The target is the transcription termination factor NusA from Microcoleaceae, and the sequence used here may be just one domain of it. The site is a helical surface rich in charged and polar side chains.

Target sequence: MAKDIDVDEEQLHRFIEALAAFQQVTTEKLQSVETSWNQCDQTWKGASKNQLTTDFVRTKQAIESALAAGDDAQKWLERFNEIVREFERY

The binder is a 119-residue nanobody, numbered sequentially along its chain.

Starting design: EVQLQESGGGLVQAGGSLRLSCAASGRTDSIYARGWFRQAPGKEREFVAEIYLISGRTYYADSVKGRFTISRDNAKNTVYLQMNSLKPEDTAVYYCAAGSVESDGYSYWGQGTQVTVSS

At the start, CDR2 covers the target from H13 to Q24 and from D71 to N81, while CDR1 and CDR3 meet the stretch from E78 to R89. All structures are modelled, and every binding outcome is a prediction from those models rather than a measurement.

## Round 1: Y52R + V101S

Let's talk about Y52R + V101S. The pair is predicted to hurt binding. In the starting design, Y52 in CDR2 lies against the target's K75 and E78, and V101 in CDR3 rests on its E82 and I83. The variant cannot be placed reliably. Both substitutions give up nonpolar surface, so either could be responsible.

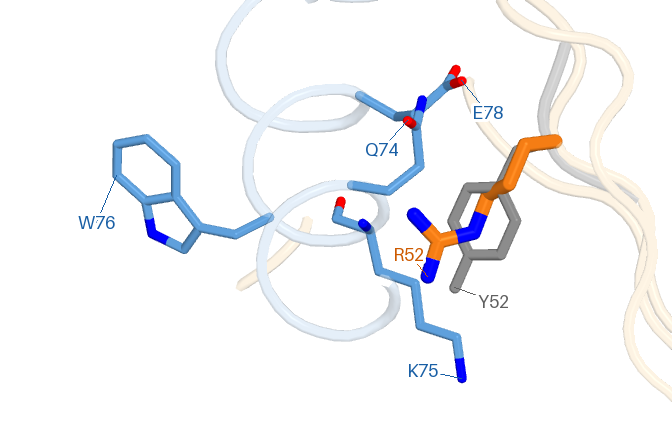
Y52R is overlaid on the earlier pose near the target's Q74, K75, W76 and E78, with the old side chain gray, the new one orange and target residues blue. The close-ups each come from a single predicted structure, whose polar contacts are dashed; the text counts only contacts that most of the models share.

## Round 2: R27T

The predicted effect of R27T on binding is neutral. R27 in CDR1 only grazes the target's Y90, and threonine makes no lasting contact, so there seems little to lose here. The starting design stays.

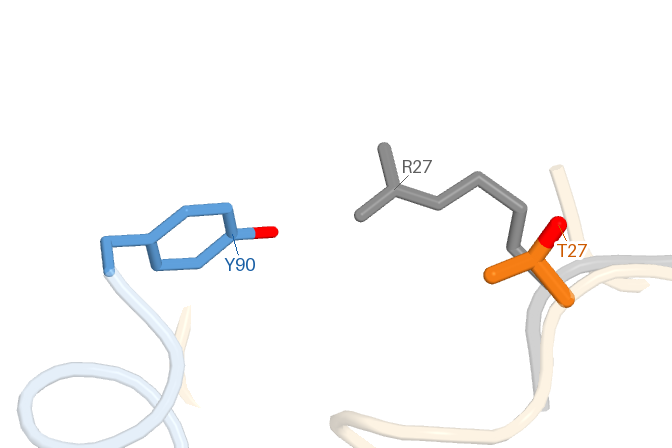
R27T is shown with the target's Y90.

## Round 3: L53P

As a variant of the best design so far, L53P is a weaker predicted binder. L53 hardly reaches the target's E78, yet the proline variant has no dependable pose. Proline restricts the backbone and lacks an amide hydrogen, so it may distort CDR2.

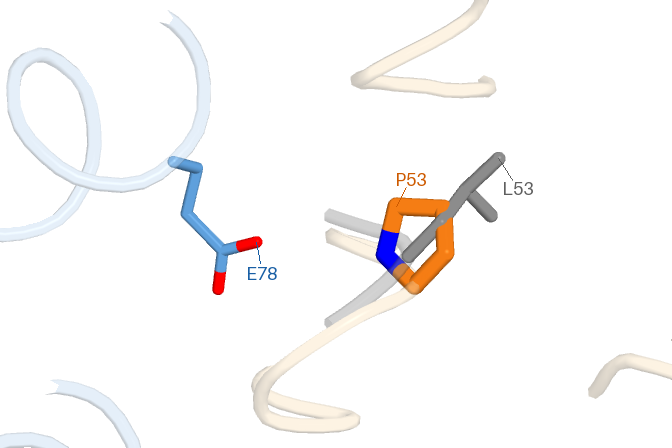
L53P is shown with the target's E78.

## Round 4: E50I + I54T

Next comes E50I + I54T, which is predicted to hurt binding. In CDR2, E50 forms a salt bridge with the target's K75, and I54 nestles among its H13, I16, E78 and N81. The new placement is uncertain. The lost charge or the smaller, more polar residue at 54 could explain the decline.

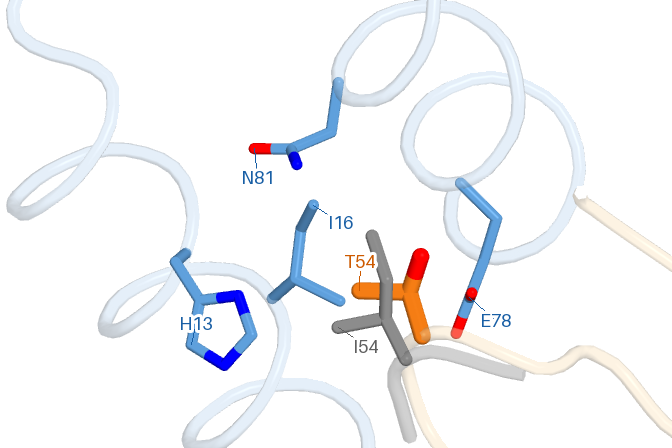
I54T is overlaid on the earlier pose near the target's H13, I16, E78 and N81.

## Round 5: I31T

The predicted effect of I31T is favorable, and it is carried forward. I31 in CDR1 has no stable contact, and threonine only brushes the target's E82. Elsewhere, the binder's L53 gains a backbone hydrogen bond to the target's E78. Near the target's R89, the binder's D29 loses packing and its R27 brings a like charge close. These mixed changes do not clearly explain the gain.

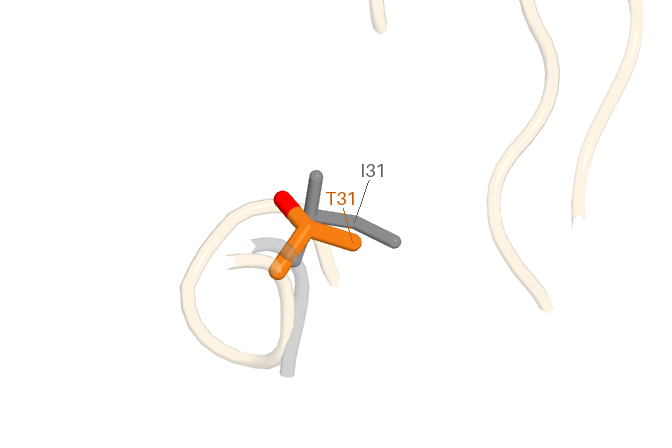
I31T is shown with no target residue close enough to draw.

## Round 6: Y59Q

Compared with the best design so far, Y59Q is a much weaker predicted binder. Y59 in CDR2 hydrogen-bonds to the target's D71 and lies against D71 and K75. Glutamine can also form hydrogen bonds, but the variant finds no reliable pose, which suggests that the flat ring matters.

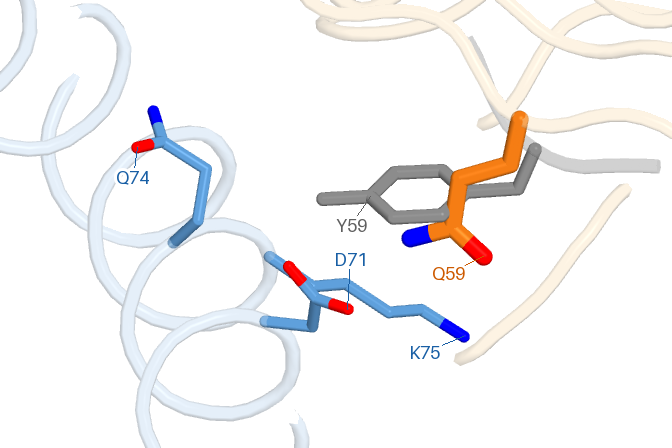
Y59Q is shown with the target's D71, Q74 and K75.

## Round 7: R27K

Let's talk about R27K. It leaves predicted binding about the same and is not kept. The binder's R27 now sits near the target's R89, while lysine makes no persistent contact. Any repulsion between the arginines appears to cost little.

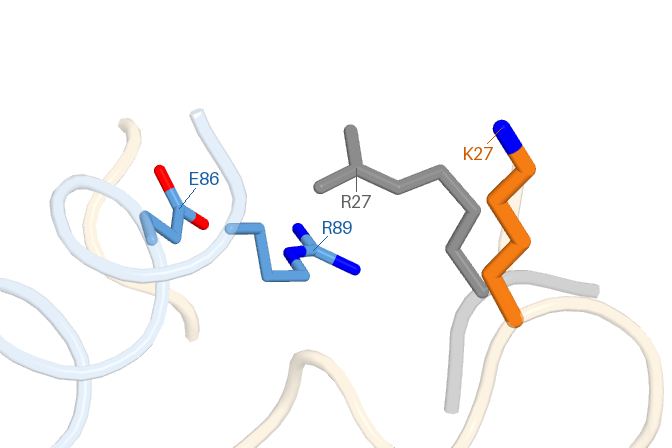
R27K is shown with the target's E86 and R89.

## Round 8: Y59K

The predicted effect of Y59K is strongly detrimental. Lysine could in principle pair with the target's D71, but it removes the ring that rests on D71 and K75 and may repel the latter. The pose becomes uncertain, again pointing to a need for the ring.

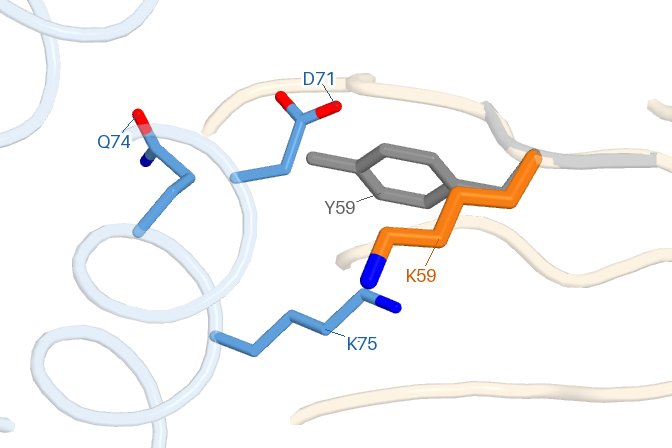
Y59K is overlaid on the earlier pose near the target's D71, Q74 and K75.

## Round 9: R27K + R57Y

As a variant of the best design so far, R27K + R57Y is a much weaker predicted binder, with no trustworthy placement. R27K alone is neutral, so R57Y is the likely cause. R57 in CDR2 stretches across the target's A20, Q23 and Q74, hydrogen-bonds to Q24 and forms a salt bridge with D71. Tyrosine has neither the charge nor the flexibility to reproduce that network.

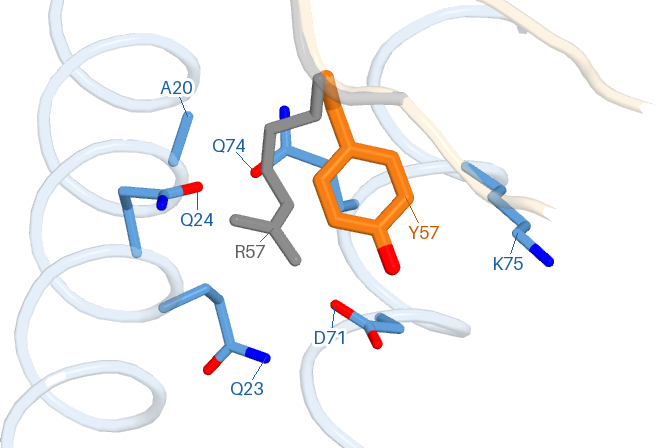
R57Y is overlaid on the earlier pose near the target's A20, Q23, Q24, D71, Q74 and K75.

## Round 10: S103G + D104I

Consider S103G + D104I, which is predicted to hurt binding badly. Both CDR3 residues only skim the target's R79 in the current model, so their contacts hardly explain why the variant cannot be placed. Perhaps the loop changes shape, or misses an acid near this basic patch.

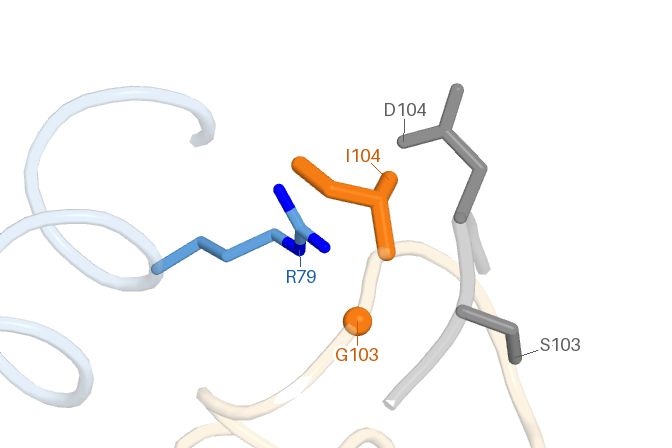
S103G and D104I are overlaid on the earlier pose near the target's R79.

## Round 11: I54F + T58Y

The predicted effect of I54F + T58Y is favorable, and both CDR2 substitutions are carried forward. F54 keeps isoleucine's contacts with the target's H13 and I16, and trades those with E78 and N81 for E17. Where T58 has no regular partner, Y58 lies on the target's Q24 and hydrogen-bonds to Q24 and E28.

The binder's Y52 and R57 also add packing on the target's Q74 and Q24, respectively. Meanwhile, its E50 loses the salt bridge to K75, and its residues 53 to 55 lose backbone hydrogen bonds to E78. Broader coverage by the two rings plausibly outweighs these losses, though their shares cannot be separated.

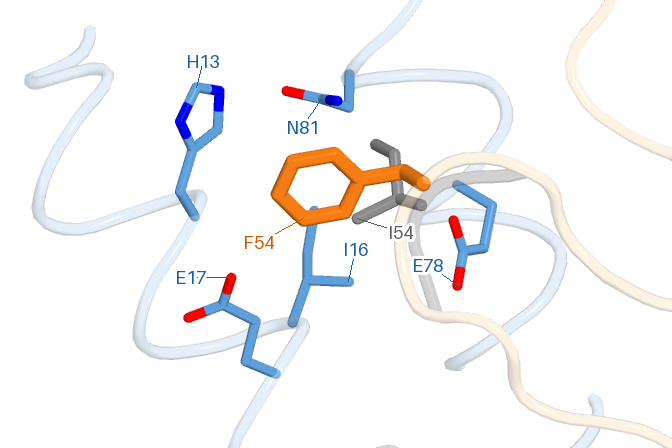
I54F is shown with the target's H13, I16, E17, E78 and N81.

## Round 12: Y59L + D104G

Against the best design so far, Y59L + D104G is a weaker predicted binder. The nanobody adopts a different pose, in which L59 meets the target's T27 and Q31 instead of D71. D104, which by now pairs with the target's K75, becomes a glycine with no firm contact. Losing either the ring or the acid could prompt the shift.

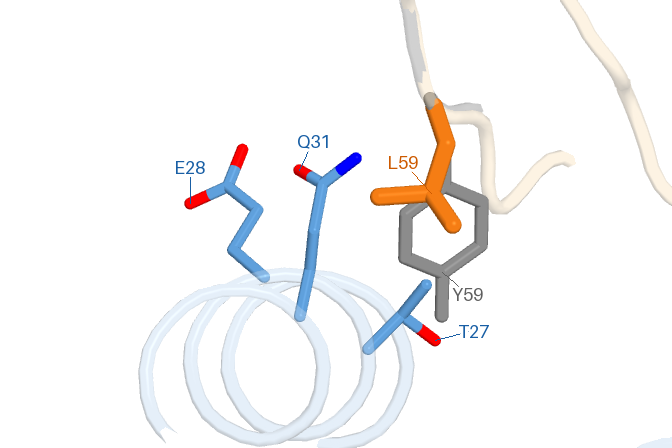
Y59L is shown near the target's T27, E28 and Q31, with the old binder overlaid on the new pose.

## Round 13: F54G

Let's talk about F54G. It is predicted to hurt binding severely. Glycine removes the whole side chain that covers the target's H13, I16 and E17, and it may loosen CDR2. No convincing pose remains, suggesting that this patch needs a bulky nonpolar partner.

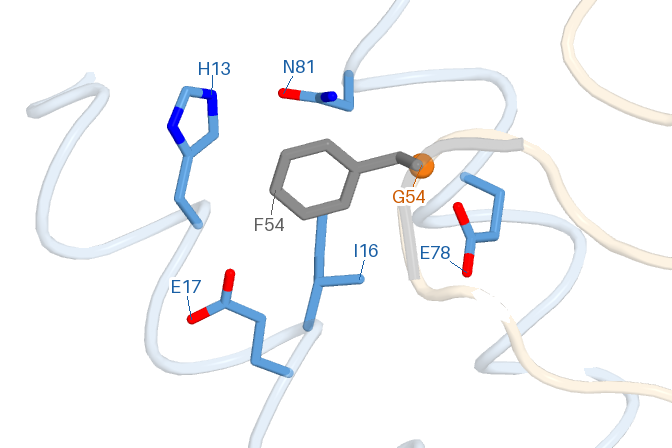
F54G is overlaid on the earlier pose near the target's H13, I16, E17, E78 and N81.

## Round 14: Y32M

The predicted effect of Y32M is strongly detrimental. Y32 in CDR1 spans the target's E78, R79 and E82, and the methionine variant cannot be positioned with confidence. A rigid ring probably fits across these long charged side chains better than a flexible chain does.

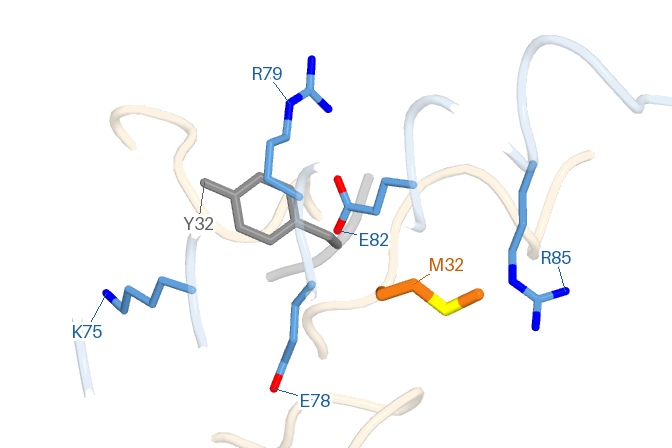
Y32M is shown with the target's K75, E78, R79, E82 and R85.

## Round 15: Y58A + G105R

As a variant of the best design so far, Y58A + G105R is a much weaker predicted binder, and its pose is unclear. Alanine cannot reproduce Y58's reach to the target's Q24 and E28. G105 in CDR3 sits at the edge of the target's K75, where arginine adds bulk and a like charge. Either change could do the damage.

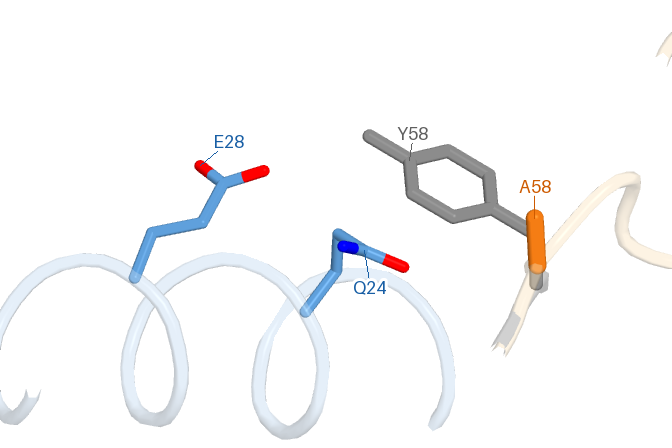
Y58A is overlaid on the earlier pose near the target's Q24 and E28.

## Round 16: S30G + Y59F

Now take S30G + Y59F. The pair is predicted to help binding and is carried forward. S30 in CDR1 makes only glancing contact with the target's E82 and E86, whereas G30 hydrogen-bonds to E82 through its backbone. F59 keeps the ring but loses the hydrogen bond to the target's D71, now just grazing it.

The binder's D29 gains a salt bridge with the target's R85, though it also nears the like-charged E82. The binder's Y32 adds packing on K75, and its Y58 loses a hydrogen bond to Q24. Glycine may let CDR1 settle closer, but neither substitution is tested alone.

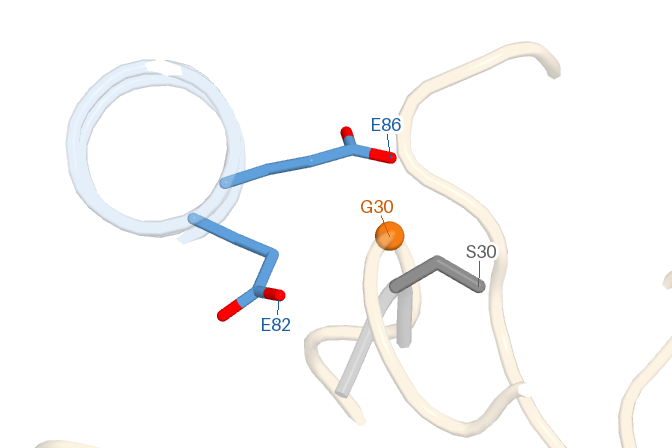
S30G is shown with the target's E82 and E86.

## Round 17: F54G

On this updated design, the predicted effect of F54G is again strongly detrimental. Without the ring on the target's H13, I16 and E17, the placement is unreliable. The added CDR1 contacts apparently cannot compensate.

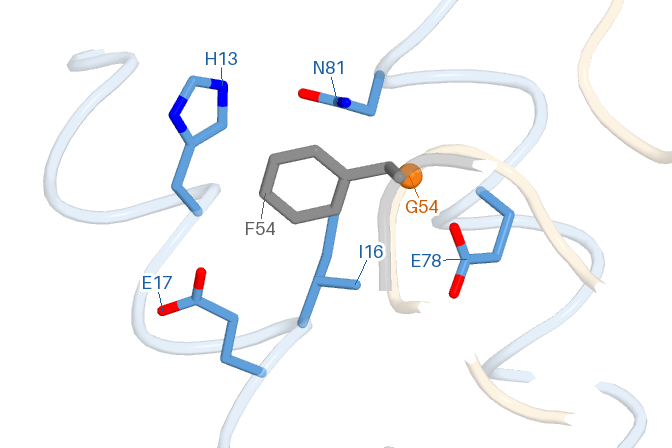
F54G is overlaid on the preceding design's pose near the target's H13, I16, E17, E78 and N81.

## What this target wants

The best design overall comes from round 16 and carries S30G + I31T + I54F + T58Y + Y59F. It is predicted to bind far better than the start, with moderate confidence in the modelled interface.

Final design: EVQLQESGGGLVQAGGSLRLSCAASGRTDGTYARGWFRQAPGKEREFVAEIYLFSGRYFYADSVKGRFTISRDNAKNTVYLQMNSLKPEDTAVYYCAAGSVESDGYSYWGQGTQVTVSS

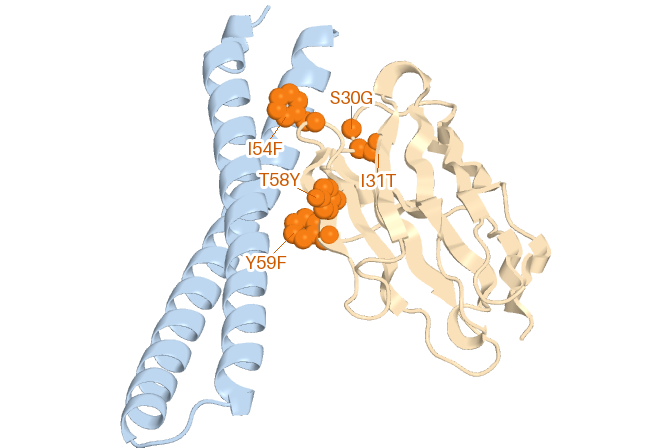
The final complex shows the target in pale blue and the binder in pale orange, with side chains that differ from the start as orange spheres.

The predictions favor aromatic rings spread over the target's helices. The binder's F54 covers H13, I16 and E17, and its Y32 and Y52 lie along the stretch from Q74 to E82. Its Y58 reaches Q24 and E28, and V101 adds nonpolar contact with I83. Binder position 59 appears to need a ring, though its hydroxyl is dispensable alongside S30G.

They also favor matched charges, with the binder's R57 at the target's D71, its D104 at R79 and its D29 at R85 and R89. Glycine at binder position 30 and threonine at 31 suit CDR1, while position 27 tolerates the changes tried.

The models argue against glycine at binder position 54, proline at 53, nonaromatic replacements at 32 or 59, and giving up R57. Removing Y52, Y58, V101 or D104 also looks risky, although that evidence comes only from paired substitutions.